# A nanobody against an invasion associated locus B family protein

The starting design is a nanobody that rests all three CDRs, plus some framework, against strands and loops of an invasion associated locus B family protein from Methylobacterium tardum.

Target sequence: MRLSFAASLALALLTPAAHAAEQLKDEAVTIGPWQVEATYKGQKFEHCVMSRETTDGMNVRFTRDADGLDLSMSSAKWKLGRGKSYPVELAAGTSVLKAEVAASGNGVSVPIKDDRFLKSLKLADSLEVRGEGSTIQVALDKSAAGLDRLESCYTKNLAPTETNPFVAPSKKP

Starting nanobody: EVQLVESGGGVVQPGGSLRLSCVASRIDYILLRVAWYRQTPGNQRDWLATIFMDGSTKYADSVKGRFTVSRDNAKNTVYLQMNSLRPEDTALYYCRDKVLDYWGQGTLVTVSS

Co-folded model of the target and the binder:
Amino acid sequence: MRLSFAASLALALLTPAAHAAEQLKDEAVTIGPWQVEATYKGQKFEHCVMSRETTDGMNVRFTRDADGLDLSMSSAKWKLGRGKSYPVELAAGTSVLKAEVAASGNGVSVPIKDDRFLKSLKLADSLEVRGEGSTIQVALDKSAAGLDRLESCYTKNLAPTETNPFVAPSKKP
Amino acid sequence: EVQLVESGGGVVQPGGSLRLSCVASRIDYILLRVAWYRQTPGNQRDWLATIFMDGSTKYADSVKGRFTVSRDNAKNTVYLQMNSLRPEDTALYYCRDKVLDYWGQGTLVTVSS
């Protein structure tokens, strides 16, 4: 699974987390339980990530890329089919969003496309991911500051690729 | 283990159309969230469009109105319909499954008279 960052090979095997294998360390910021950082493939900017680990060992990541925001969650305790999906409700405060999580072995992911729900993620105390007979809770302490930093991380790394005075630089996807 | 496979590239005149396809190399892998990119020599890959599991789509401004991404879940295939092609659209086109970060090797599109 490419999500493991195993491309850092032997050096990555000696660290407690693959998070530290790349140029990302100079831009990583800790905001409460969240770490916000840019991810590069070589010298090419890829996306920004806001992540935490819960007390029960689940990793929670918000990834900001050109097509928007993605929520992913993983746990070594999970064994999920690859290429499967599961219907869920995402709840934050009074906002509820029906979605389908995509499964990838130890994890699931789901795009967050609704601006109202994004605002609720900043304001609510917790996120619930409600499946069939099971609910996962994720604390959202400091999520407003984390998600704001995540967006600025992304926009900062979209600096214009040319400085033509007759063409406005593109700053957003 | 899993690769995506693009097809449908080729040579077309300006103003023409092409339809690209993206499939998985393994029959047991279901395409979930698929994005299209393109790359010219010496440049980074540019994001073009994404189709989500629910069929909704997003497009880069540079291709809105000319390109359409769609999916056929029964065939486990994602398409990129490219209309009103311009010489600037000449590139290597990639599909990517963003859930598991699988890429294809690309299909070449050349727009020239």

Numbering is sequential along each chain and follows no antibody scheme. All structures and binding effects here are computed, and none has been tested experimentally.

The binder's R33, R96 and K98 form salt bridges with an acidic patch made of target E46, D65, D67 and D70. Its Y29, I30, L32, V99 and L100 cover the small target residues G83, A102 and S104, while CDR2 reaches target P111 and K113. Each variant is built on the best design so far and compared with it.

## CDR2 and the end of CDR3

The first variant is F52A+M53Q+L100Y. Binder F52 lies against target P111, M53 against target E100 and A102, and L100 against target S104. Predicted binding is far weaker, and the variant has no reliable placement. Alanine may leave the proline uncovered, but the three effects cannot be separated.

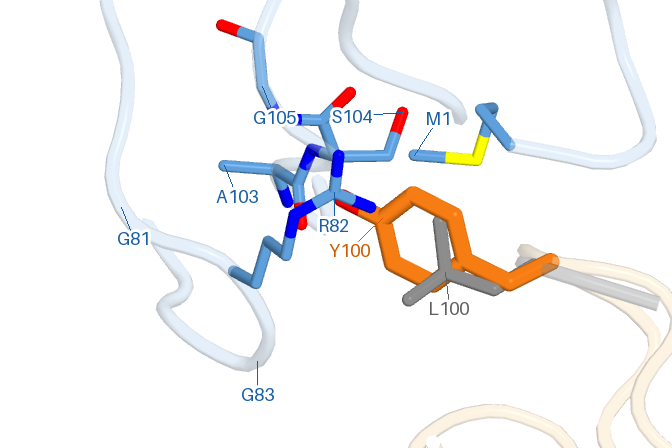
L100Y overlaid on the earlier pose, with the old side chain gray, the new one orange, and target residues including R82 and S104 blue. Throughout, dashed lines are the polar contacts of just the one model drawn; the text follows the consensus of the predictions, so the two can differ.

F52R+L100Y+D101G changes the residues on target P111 and S104, along with binder D101, which has no consistent partner. It ranks far lower. No dependable pose emerges, so lost aromatic packing or a floppier CDR3 are only possibilities.

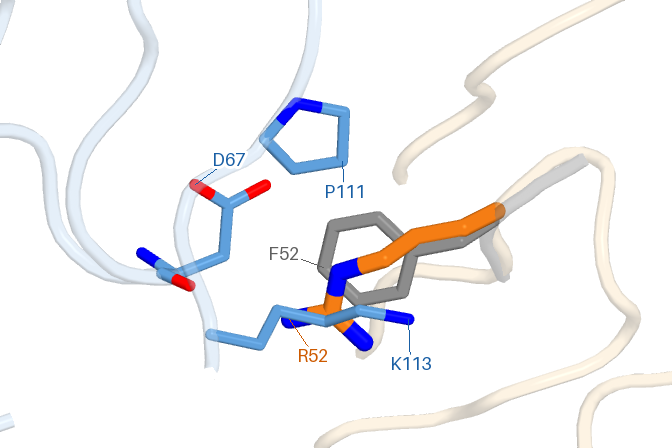
F52R overlaid on the earlier pose, near target D67, P111 and K113.

In T50L+L100Y+Y102W, the original T50 hydrogen-bonds to target D67, L100 meets target S104, and Y102 grazes target R82. The predicted effect is strongly negative, with the binding geometry unresolved. All three side chains grow, so crowding is plausible. L100Y is common to these first variants, but is never tested alone.

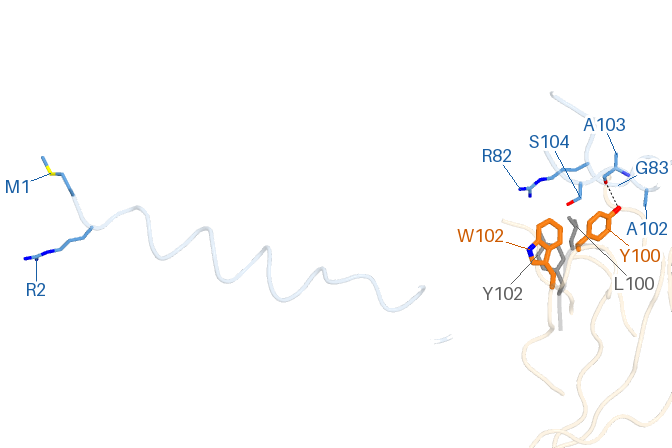
L100Y and Y102W with target R82, G83 and S104.

R33K+K58Y+Y102V alters the arginine that pairs with target D67 and D70, a lysine resting on target D67, and the light contact with target R82. This set is expected to hurt badly, and it yields no trustworthy pose. Lysine keeps the charge at 33 but may not reproduce arginine's reach and hydrogen bonding.

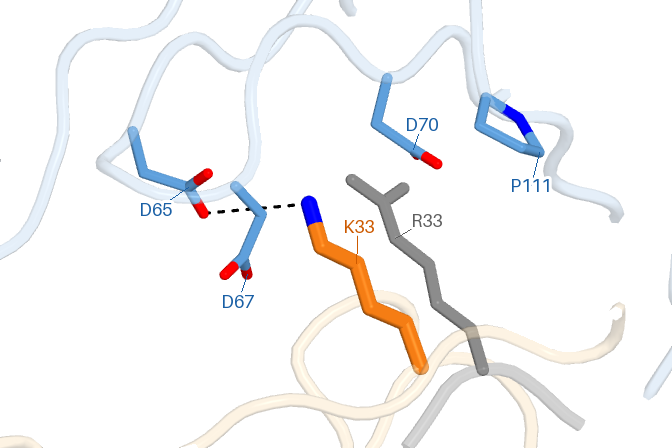
R33K among target D65, D67 and D70.

D101Y replaces only the binder aspartate that lacks a steady target contact. The variant ranks lower and cannot be placed with confidence. The contacts do not explain why, though the aspartate might support the shape of CDR3.

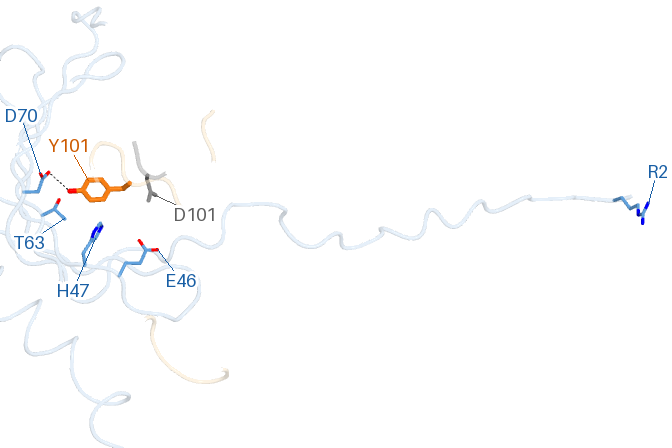
D101Y with target R2, E46 and H47.

S56T+L100H+D101S changes that aspartate again, plus the serine hydrogen-bonded to target K113 and the leucine on target S104. The modelled interaction gets much weaker, leaving no clear pose to inspect. Losing D101 may contribute, given the previous result.

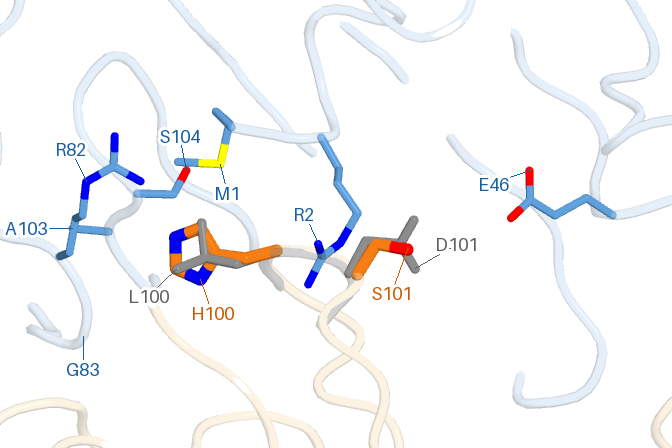
L100H and D101S overlaid on the earlier pose, near target E46, R82 and S104.

L100N swaps the leucine on target S104 for a small amide. Predicted binding is stronger, and this becomes the best design so far. N100 keeps the contact and adds a hydrogen bond to target R82, although binder Y29 loses touch with target G83. A neutral hydrogen-bond acceptor probably suits this polar spot better than a hydrocarbon does.

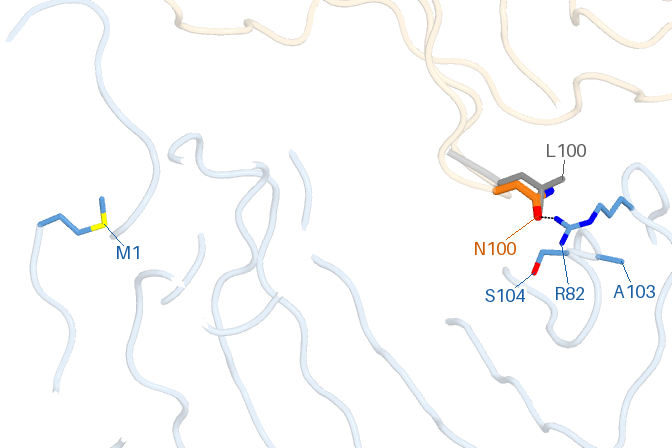
L100N beside target R82, A103 and S104.

## CDR3 and the acidic patch

With N100 carried forward, R96Q+K98Y replaces two salt-bridging residues: R96 pairs with target E46 and D65, and K98 with target D65 and D67. The variant ranks far lower and finds no convincing pose. The likely cost is the removal of positive charge facing a cluster of carboxylates.

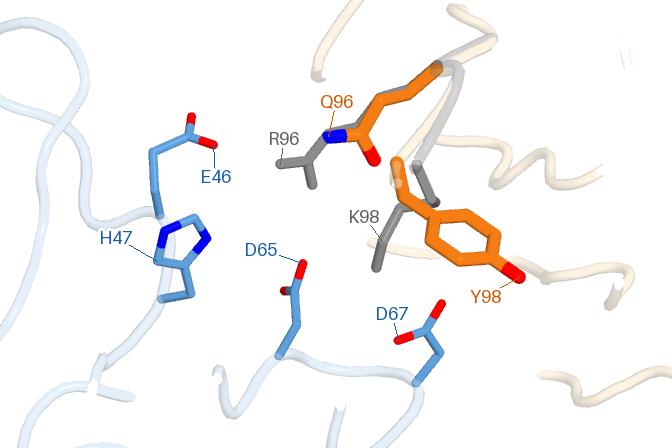
R96Q and K98Y overlaid on the earlier pose, near target E46, D65 and D67.

M53F+R96N+K98Q changes the same pair and the methionine now lying on target S85, E100 and A102. The predicted effect is sharply negative, and the placement is uncertain. Charge loss is again a reasonable suspect, which leaves the phenylalanine's own effect unknown.

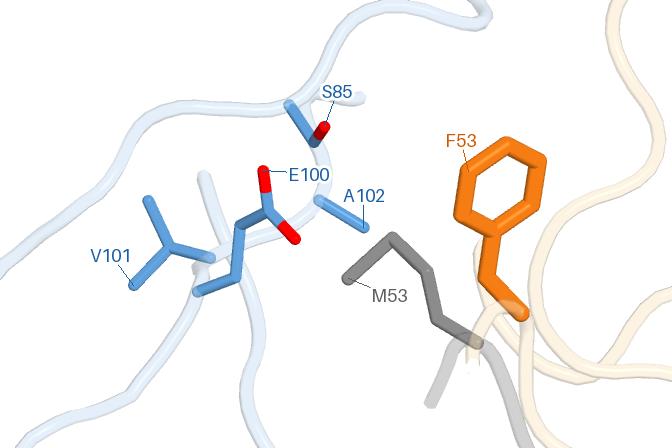
M53F overlaid on the earlier pose, by target S85, E100 and A102.

L32N+R96K replaces the leucine covering target G83 and A102 and the arginine paired with target E46 and D65. Predicted binding is much weaker. N32 only brushes target S85 and A102, K96 has no stable partner, and binder M53 leaves target E100. Both substitutions shed contacts, which suggests that position 32 needs nonpolar bulk and that charge alone may not suffice at 96.

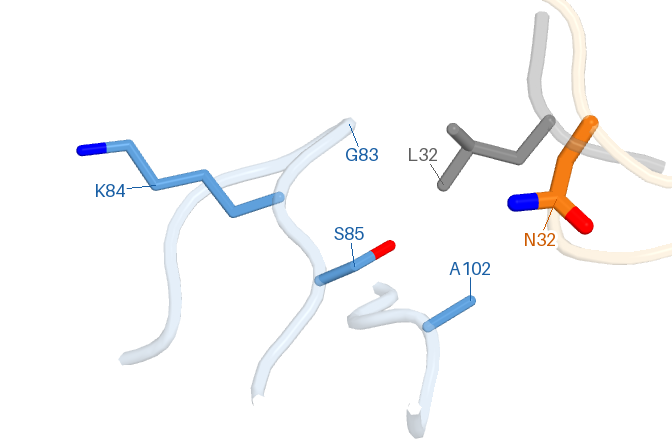
L32N facing target G83, S85 and A102.

## CDR1 and the nonpolar contacts

I30T+L32F changes two residues that sit on target G83, with L32 also touching target A102. The pair is expected to help and is carried forward. T30 hydrogen-bonds to the backbone of target G83, while F32 spreads across target G83, K84, S85 and A102. Binder Y29 returns to target G83, and N100 gains packing against target R82 and a bond to the backbone of target A103. Binder W47, M53 and Y102 give up some contact. Glycine leaves the target backbone accessible, which could favor either substitution.

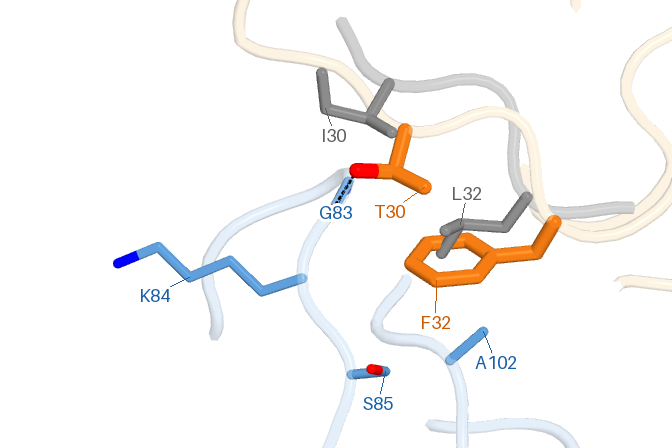
I30T and L32F along target G83, K84, S85 and A102.

In F52W+V99H, the outgoing phenylalanine touches target D67 and P111, and the valine touches target A102. The modelled interaction becomes far weaker, without a settled pose. Tryptophan may be too large, or histidine too polar for the alanine contact.

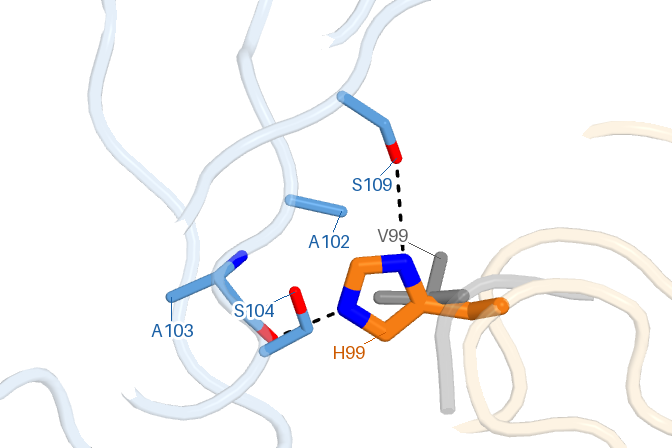
V99H near target A102, S104 and S109.

F32L+T50V+V99I restores leucine where phenylalanine spans target G83 to S85 and A102. It also changes the threonine bonded to target D67 and the valine on target A102. This variant ranks higher and becomes the best design so far.

L32 covers target G83 and A102, I99 stays on target A102, and V50 rests against target D67, which now hydrogen-bonds to binder W47. Binder M53 regains target E100, but T30 and N100 lose their bonds to the target backbone, and K58 leaves target D67 and sits near the like-charged target R64. Better overall nonpolar fit may outweigh those costs, though no single substitution can take the credit.

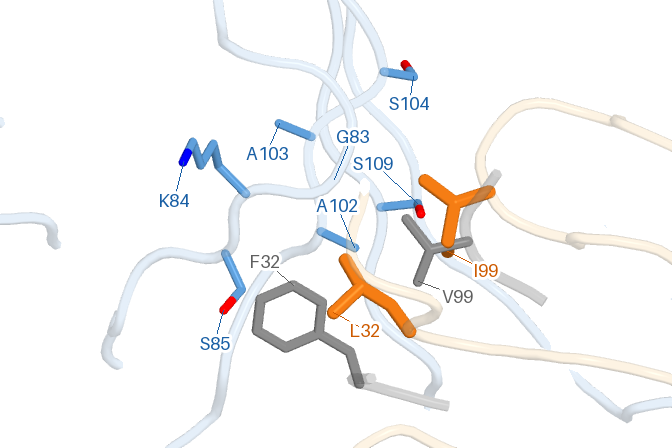
F32L and V99I with target G83, A102 and S104.

## Charged contacts and their neighbors

On this new background, R33K+R96Q+K98Y changes the residues that form salt bridges with target D70, E46, and D65 and D67, respectively. R96 also lies near the positive target K41. Predicted binding is far weaker, and no reliable pose remains. Any relief from that repulsion seems small beside the disruption at the acidic patch.

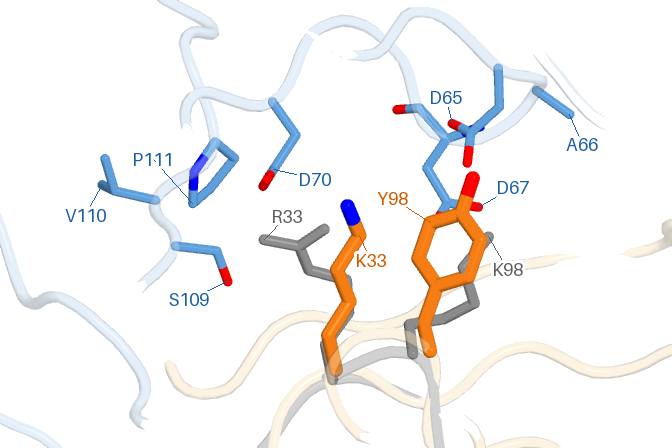
R33K and K98Y overlaid on the earlier pose, near target D65, D67 and D70.

L32M+N100R replaces the leucine on target G83 and A102 and the asparagine that bonds to target R82 and touches target S104. The predicted effect is negative. M32 keeps the same partners, while R100 hydrogen-bonds to target S104 but puts positive charge beside target R82. Binder Y29 also loses target R82 and G83. Repulsion is a plausible cause, although methionine may contribute.

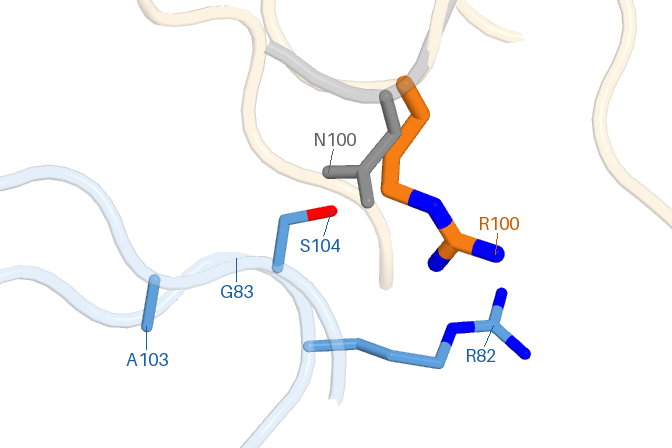
N100R beside target R82, G83 and S104.

L32D+F52G+S56N changes the leucine on target G83 and A102, the ring on target D67 and P111, and the serine bonded to target K113. It ranks far lower, with no well-defined placement. Putting charge on one packing surface and stripping the side chain from another probably undermines both.

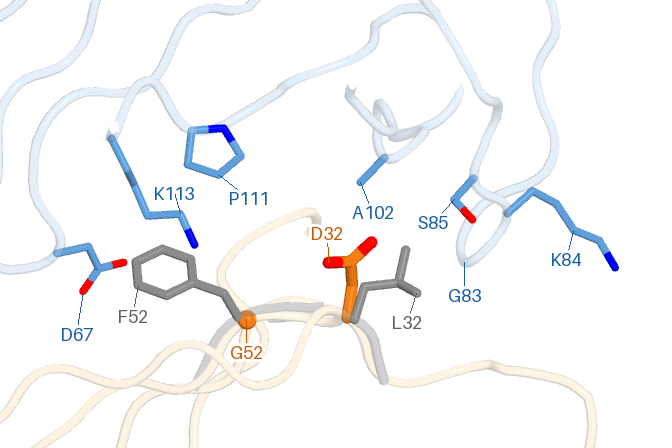
L32D and F52G overlaid on the earlier pose, with target G83, A102 and P111.

## The whole interface

The best design overall is I30T+T50V+V99I+L100N, which has a confidently modelled interface and ranks far higher than the start.

Final sequence: EVQLVESGGGVVQPGGSLRLSCVASRIDYTLLRVAWYRQTPGNQRDWLAVIFMDGSTKYADSVKGRFTVSRDNAKNTVYLQMNSLRPEDTALYYCRDKINDYWGQGTLVTVSS

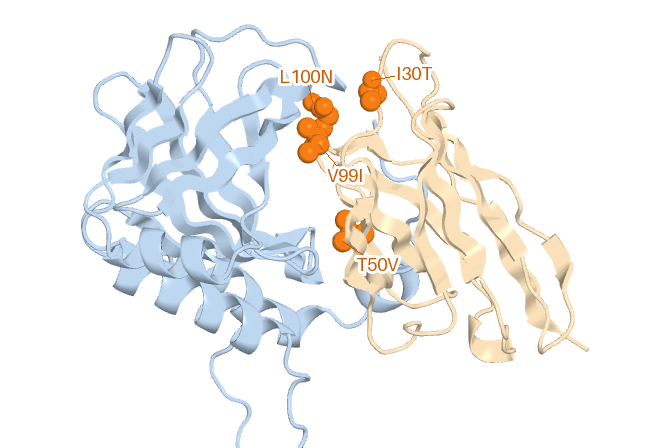
The final complex, with the target pale blue, the binder pale orange, and side chains that differ from the start as orange spheres.

The predictions favor a binder that meets the acidic patch with R33, R96 and K98. Around them, they favor nonpolar packing: L32, M53 and I99 on target A102, V50 against target D67, and F52 on target P111. Polar partners complete the interface, with D54 and S56 at target K113 and a small neutral acceptor at position 100 beside target R82. Of the retained substitutions, only L100N is supported in isolation.

The predictions argue against neutralizing the basic residues, swapping the arginines at 33 or 96 for lysine, making position 32 polar, replacing F52, or putting a ring or positive charge at 100, though these warnings all come from combined substitutions. They also favor keeping D101, despite its lack of a steady target contact.